Scientist: The target is glutaredoxin from Thioalkalivibrio sp., and the site spans a strand with nearby helices and loops. The binder is a nanobody, numbered sequentially along its chain.

Target: MRFQVYLTQFCPYCQLARELLDRLGYEYQAIHVELEPHERRVMEERSGRTSVPQIFLDDTHIGGYDDLAALHRSGGLSRLVDAARGPEA

Starting nanobody: EVQLLESGGGLVQPGGSLRLSCAASGRTSSIHLMGWFRQAPGKGREFVATIRWSGGNTYYGDSVKGRFTISRDNSKNTAYLQMNSLRAEDTAVYYCAASNLPVGTTRLSALYDYWGQGTQVTVSS

Backbone model:
């Protein structure tokens, strides 16, 4: 399983998303969209959104920072991680 | 609790079309995702499509992308699966599923809390 974060360099919510994943001990791939127009198109297609950050765990779209934080507070992020690791997909 | 009721399955010729419906009842305000999975004889359950209940973002399995369309009707708490250009390999029992997990979209069946009883789709000449 792998977290992916679509982001730009100067983006406060992107920084908050990275800090949350770091605090929880989750590794992630940072995908910088400001320097790679192809990656911005991929983000928009996968998420249906044009804003950063956009956060994925494998093929599961979590959303932006607010979505990640809310999922974490509810225990849903742990459930998602367990399902991504577990014997059933 | 949420209850899901599927309808619209049947027998159809290759190249034909069919529309499945999944009506949700009960505590439907807790639903974040509605989706479809299918199971053919001798195979495991396969992800077909899912739609985010708020905002309408969709995600499709590779085998159906471009041929199937998932949609929803807010007023009826109903998800639809429009299946076009049907092929023999689409023959399966189709299951509607719903999740309370507030994610965008997911293909992970373990994250779906509620399941319908299934409806048979048979594609045969």
């Amino acid at each position: 399983m792998r977290f992916q974060v679509y982001l730009t360099q100067f983006c406060p919510y992107c920084q908050l998303a990275r800090e949350l994943l770091d605090r929880l001990g989750y590794e992630y791939q940072a995908i910088h969209v400001e320097l790679e127009p192809h990656e911005r198109r991929v983000m928009e297609e996968r998420s249906g959104r044009t804003s950063v950050p956009q956060i994925f765990l494998d093929d599961t779209h979590i959303g932006g920072y607010d979505d990640l934080a809310a999922l974490h507070r509810s225990g849903g992020l742990s459930r998602l991680v367990d399902a991504a690791r577990g014997p059933e997909a | 609790e949420v209850q899901l009721l599927e309808s619209g399955g049947g027998l159809v010729q290759p190249g034909g079309s069919l529309r499945l419906s999944c009506a949700a009842s009960g505590r439907t305000s807790s639903i974040h995702l509605m989706g479809w999975f299918r199971q053919a004889p001798g195979k495991g359950r396969e992800f077909v499509a899912t739609i985010r209940w708020s905002g309408g973002n969709t995600y499709y399995g590779d085998s159906v992308k471009g041929r199937f369309t998932i949609s929803r009707d807010n007023s009826k708490n109903t998800a639809y699966l429009q299946m076009n250009s049907l092929r023999a390999e689409d023959t399966a029992v189709y299951y509607c599923a719903a999740s309370n997990l507030p994610v965008g979209t997911t293909r992970l069946s373990a994250l779906y809390d509620y399941w319908g009883q299934g409806t048979q789709v048979t594609v045969s000449s």

Colleague: Every structure and binding outcome here is computed, not measured. Each design modifies the incumbent, the best so far.

Scientist: Binder Leu33, in CDR1, has no steady target contact. True or false: Leu33Val strengthens binding.

Colleague: True, predicted binding improves, and this becomes the incumbent. Valine makes no steady contact either, so the effect is probably indirect. Binder Tyr59 gains a hydrogen bond to target Asp59, while binder Leu101 and Val103 leave target Leu71.

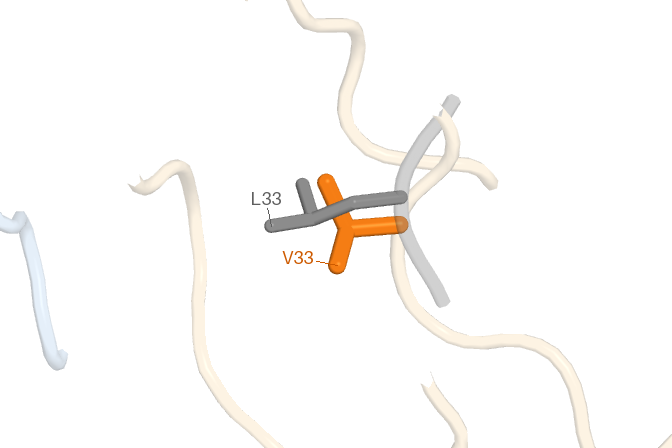
Leu33Val, old side chain gray and new orange, with no target residue (blue in close-ups) near enough to draw. Only one of the repeated predictions is pictured each time, with dashes for its possible hydrogen bonds; some don't hold up in repeat predictions, and the text doesn't count them.

Scientist: In CDR3, Leu108 rests against target Ala83, Ala84 and Glu88, while Tyr112 has no steady contact. What happens with Leu108Pro and Tyr112Pro?

Colleague: Predicted binding gets far weaker, with no reliable pose. Prolines restrict the backbone and may distort the loop.

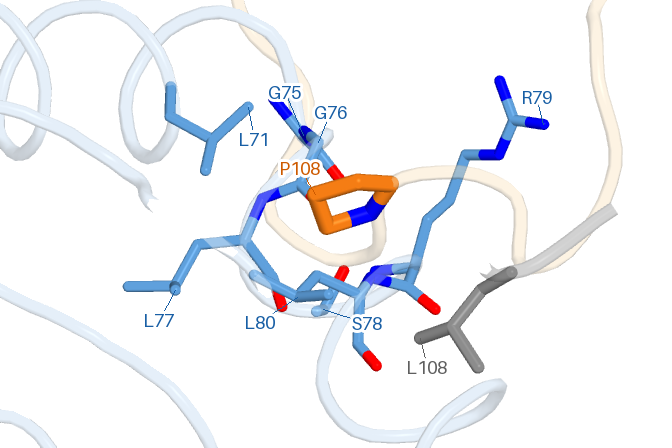
Leu108Pro, laid onto the earlier pose, with target Leu71, Arg79 and Leu80.

Scientist: Asn57, in CDR2, hydrogen-bonds to the backbone of target Ser47. Asn57Ile with Tyr112Ala would impair recognition. True?

Colleague: True, predicted recognition suffers greatly, and no convincing complex emerges. Isoleucine cannot make that bond, and binder Tyr112 may support its loop internally.

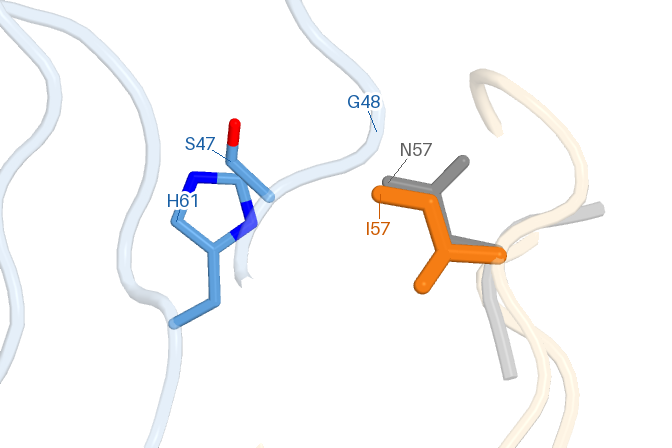
Asn57Ile with target Ser47, Gly48 and His61.

Scientist: Binder Arg52 sits near the like-charged target Arg49, and binder Arg107 forms a salt bridge with target Asp59. True or false: Arg52Glu, Asn57Leu and Arg107Tyr strengthen binding.

Colleague: False; modelled binding gets far weaker. Glu52 and Leu57 find no steady partner, Tyr107 instead meets target Ile62 and Gly63, and hydrogen bonds to target Glu88 vanish. Lost anchors probably outweigh any relief of repulsion.

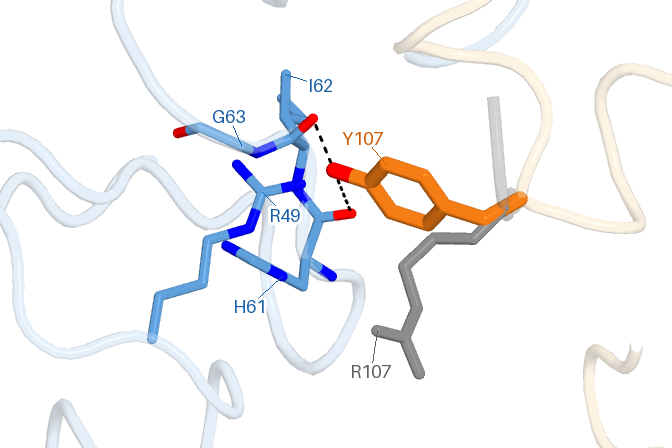
Arg107Tyr, the old binder laid onto the new pose, with target Arg49, His61, Ile62 and Gly63.

Scientist: The backbone of binder Ala110 hydrogen-bonds to target Arg79 and Glu88. What happens with Asn57Thr, Leu108Gly and Ala110Gly?

Colleague: Predicted binding drops steeply, leaving the placement uncertain. The glycines may loosen CDR3 while stripping away its packing.

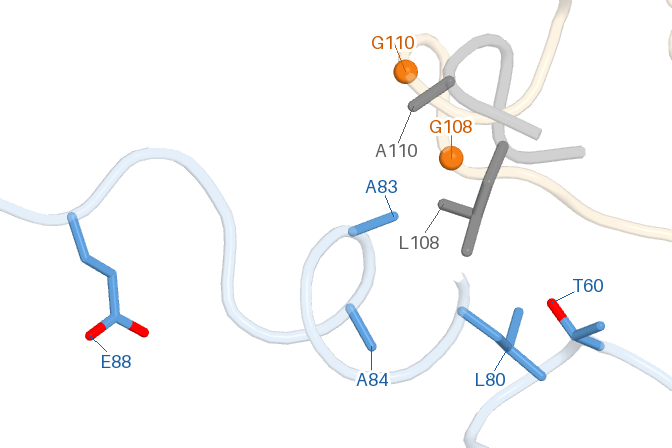
Leu108Gly and Ala110Gly with target Ala83, Ala84 and Glu88.

Scientist: Pro102, in CDR3, lies against target Leu71. Pro102Val would impair recognition. True?

Colleague: True, and the predicted loss is large. Valine only grazes Leu71, although its neighbours regain contact there. Proline's ring probably supplies both fit and loop shape.

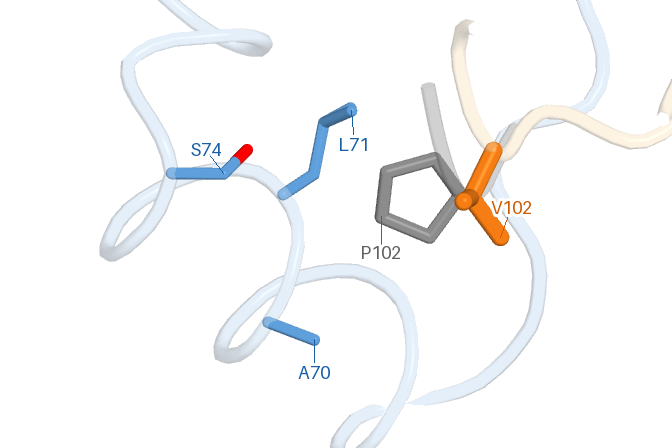
Pro102Val with target Ala70, Leu71 and Ser74.

Scientist: Binder Ser109 hydrogen-bonds to target Glu88, and binder Asp113 pairs with target Arg79. True or false: Ser109Asp and Asp113Ile strengthen binding.

Colleague: False; computed binding gets weaker. Both positions lose their partners. Aspartate likely repels Glu88, and isoleucine cannot form a salt bridge.

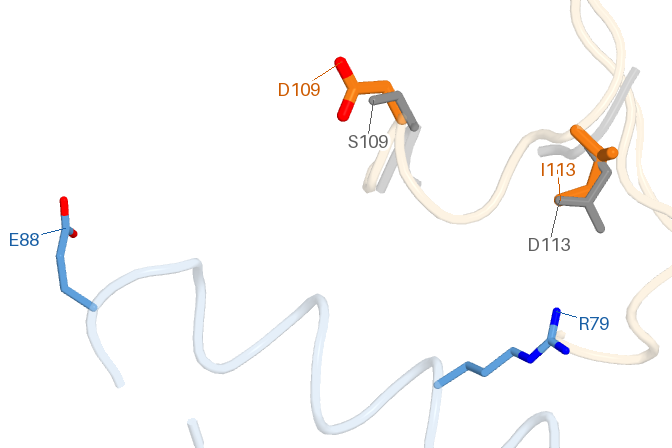
Ser109Asp and Asp113Ile with target Arg79 and Glu88.

Scientist: Gly104, in CDR3, bonds backbone to backbone with target His61. What happens with Asn57Thr, Gly104Ser and Asp113Glu?

Colleague: Binding is predicted to be far weaker. Serine adds a hydrogen bond to His61 and glutamate keeps the salt bridge, but threonine scarcely reaches target Ser47. Binder Ala110 and Leu111 also lose contacts with target Arg79. Those losses may dominate.

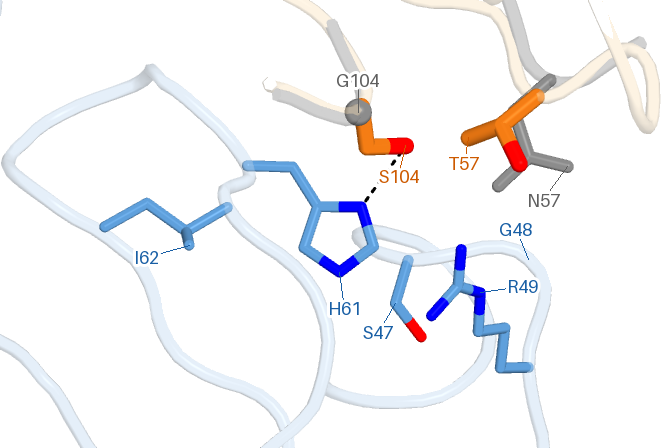
Gly104Ser and Asn57Thr with target Ser47 and His61.

Scientist: Binder Leu101 touches target Gly76 and Arg79. Leu101Tyr with Leu108Trp would impair recognition. True?

Colleague: True, modelled recognition is much worse. Tyrosine adds a hydrogen bond to Arg79 and tryptophan still meets target Ala83 and Ala84, but the loop's bonds to target Glu88 disappear. The added bulk may displace it.

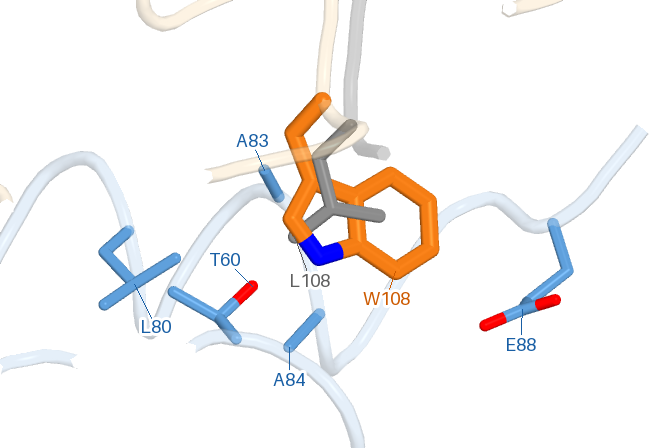
Leu108Trp with target Ala83, Ala84 and Glu88.

Scientist: Binder Gly104 offers target His61 only its backbone, and binder Leu108 covers those helix alanines. True or false: Gly104Phe and Leu108Phe strengthen binding.

Colleague: True, predicted binding improves, giving a new incumbent. Phe104 keeps the backbone bond and spreads across target Arg49, His61, Ile62, Gly63 and Asp67. Phe108 additionally reaches target Leu80. Burying more surface probably helps, though this design cannot apportion the credit.

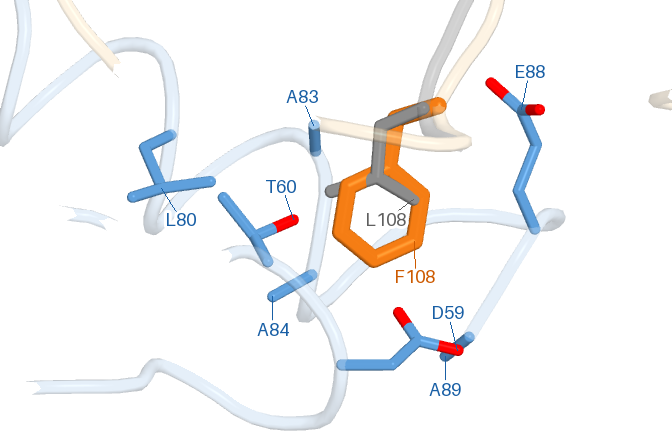
Leu108Phe with target Leu80, Ala83, Ala84 and Glu88.

Scientist: Beside that Phe104 ring, binder Val103 contacts target Thr60 and Leu71. What happens with Val103Pro and Phe104Ile?

Colleague: Computed binding falls sharply. Proline merely brushes target Ile62, isoleucine shifts to target Leu71 and Leu80, and hydrogen bonds to target Thr60 and His61 break. The loop seems to slip off the strand.

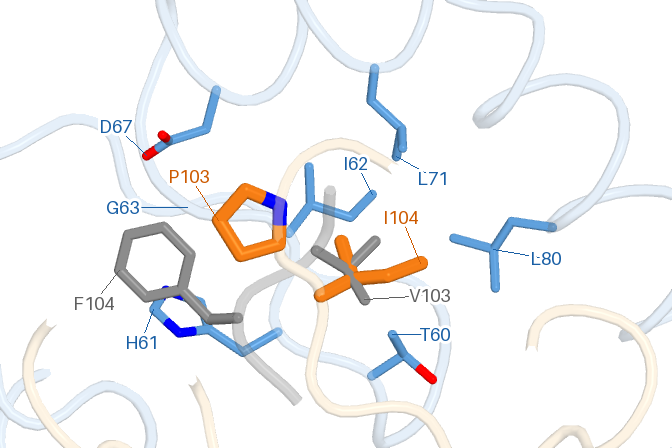
Phe104Ile and Val103Pro with target His61, Ile62, Leu71 and Leu80.

Scientist: Binder Thr105 pairs its backbone with target His61, and binder Phe108 leans on the helix. Thr105Leu with Phe108Trp would impair recognition. True?

Colleague: True, the predicted damage is severe, with no dependable pose. Threonine may favor the extended backbone, and tryptophan may be too large.

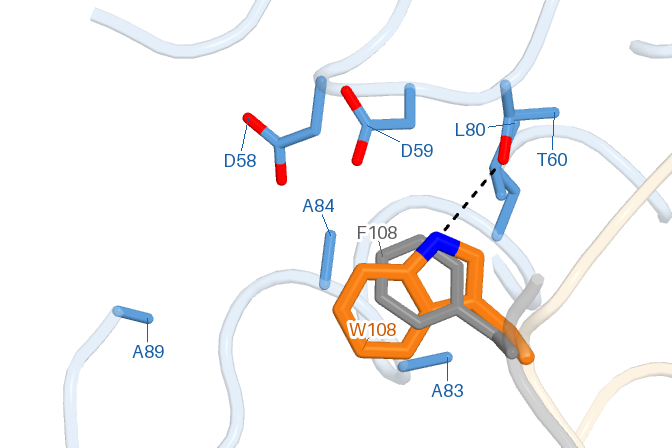
Phe108Trp with target Leu80, Ala83 and Ala84.

Scientist: Binder Phe108 touches target Leu80, Ala83, Ala84 and Glu88. True or false: Phe108Gly alone strengthens binding.

Colleague: False; expected binding is far weaker. Glycine holds none of those contacts, and CDR2 lets go of target Ser47 and Asp59. A hydrophobic side chain here apparently steadies the wider interface.

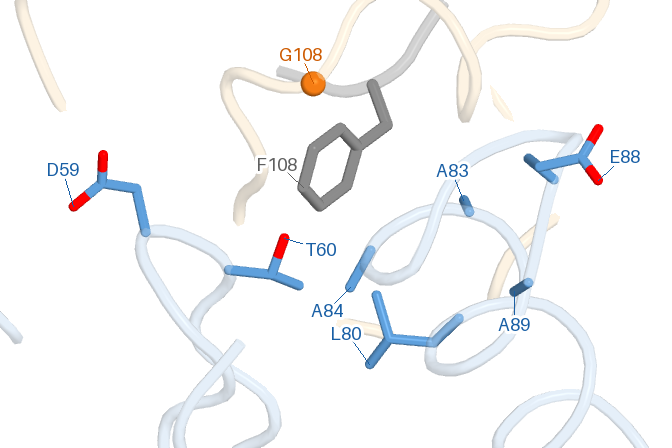
Phe108Gly with target Leu80, Ala83, Ala84 and Glu88.

Scientist: Binder Thr106 hydrogen-bonds to target Thr60, while binder Arg107 engages target Asp59 and the Glu88 backbone. What happens with Thr106Tyr and Arg107His?

Colleague: Predicted binding gets much weaker, and the pose is unresolved. Tyrosine may crowd the strand, and histidine, shorter and mostly neutral, is probably a poor partner for Asp59.

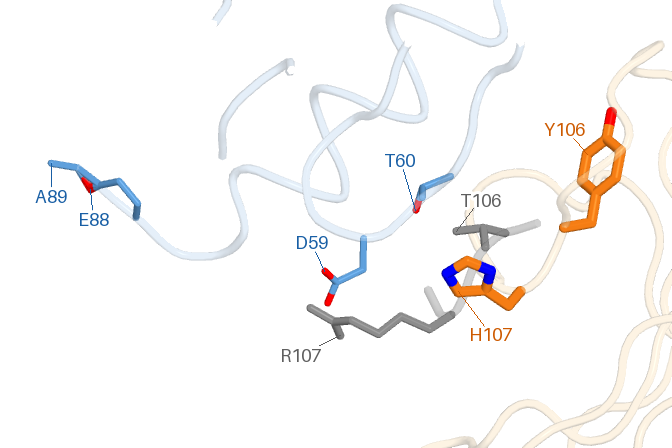
Arg107His and Thr106Tyr with target Asp59, Thr60 and Glu88.

Scientist: Binder Leu101 now touches target Leu71 and Gly76, with binder Phe104 on the strand and Phe108 on the helix. Leu101Ile, Phe104Tyr and Phe108Leu would impair recognition. True?

Colleague: Not true; predicted recognition improves, making this the incumbent. Isoleucine keeps the same partners, and leucine retains target Ala83 and Ala84. Tyrosine preserves the ring's contacts and adds a hydrogen bond to target Asp67. That bond plausibly helps, but its contribution is not isolated.

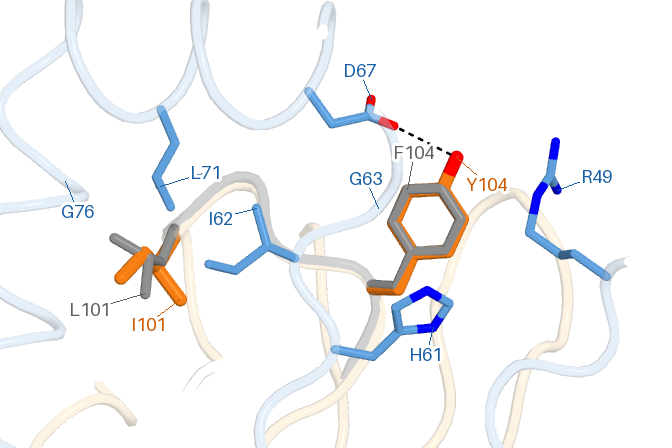
Phe104Tyr and Leu101Ile with target His61, Asp67, Leu71 and Gly76.

Scientist: Binder Arg107 and Asp113 form salt bridges with target Asp59 and Arg79, respectively. True or false: Arg107Pro and Asp113Asn strengthen binding.

Colleague: False; modelled binding is far weaker, without a trustworthy pose. Removing both charges likely costs the bridges, and proline may bend the loop.

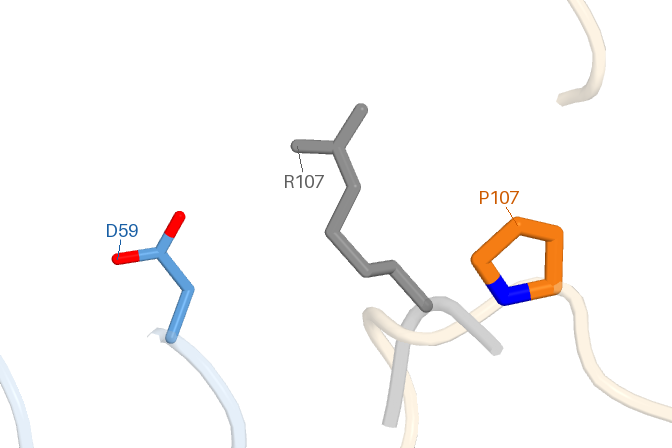
Arg107Pro with target Asp59.

Scientist: Which design is best overall?

Colleague: The incumbent, carrying Leu33Val, Leu101Ile and Gly104Tyr, with leucine restored at 108. It is predicted to bind far better than the start, through a confidently modelled interface.

Final nanobody: EVQLLESGGGLVQPGGSLRLSCAASGRTSSIHVMGWFRQAPGKGREFVATIRWSGGNTYYGDSVKGRFTISRDNSKNTAYLQMNSLRAEDTAVYYCAASNIPVYTTRLSALYDYWGQGTQVTVSS

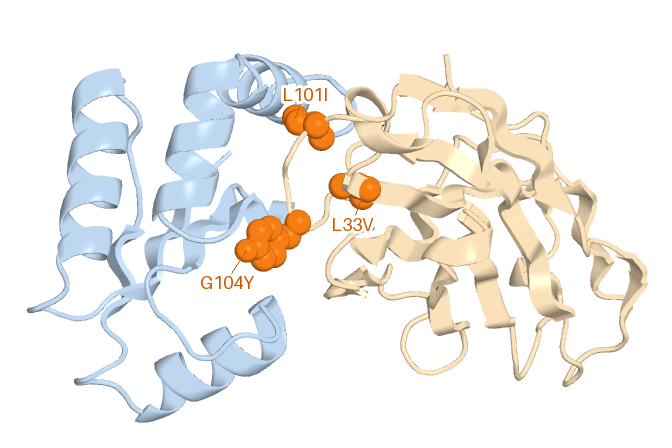
The final complex, target pale blue and binder pale orange, with side chains that differ from the start as orange spheres.

Scientist: So what does this target want from a binder?

Colleague: The predictions favor a CDR3 whose backbone at 104 and 105 pairs with target His61. They prefer an aromatic ring at 104, with tyrosine also bonding to target Asp67. Against the helices, they favor leucine or isoleucine at binder position 101, proline at 102, valine at 103, and leucine or phenylalanine at 108.

Around that packing, the favored designs keep binder Thr106, Arg107, Ser109 and Asp113 for target Thr60, Asp59, Glu88 and Arg79, respectively, and carry Val33 in CDR1.

The clearest things to avoid are valine at 102 and glycine at 108. New CDR3 prolines, tryptophan at 108, lost salt bridges, and replacements of binder Asn57 or Tyr112 also accompany weaker predicted binding, though always alongside other mutations.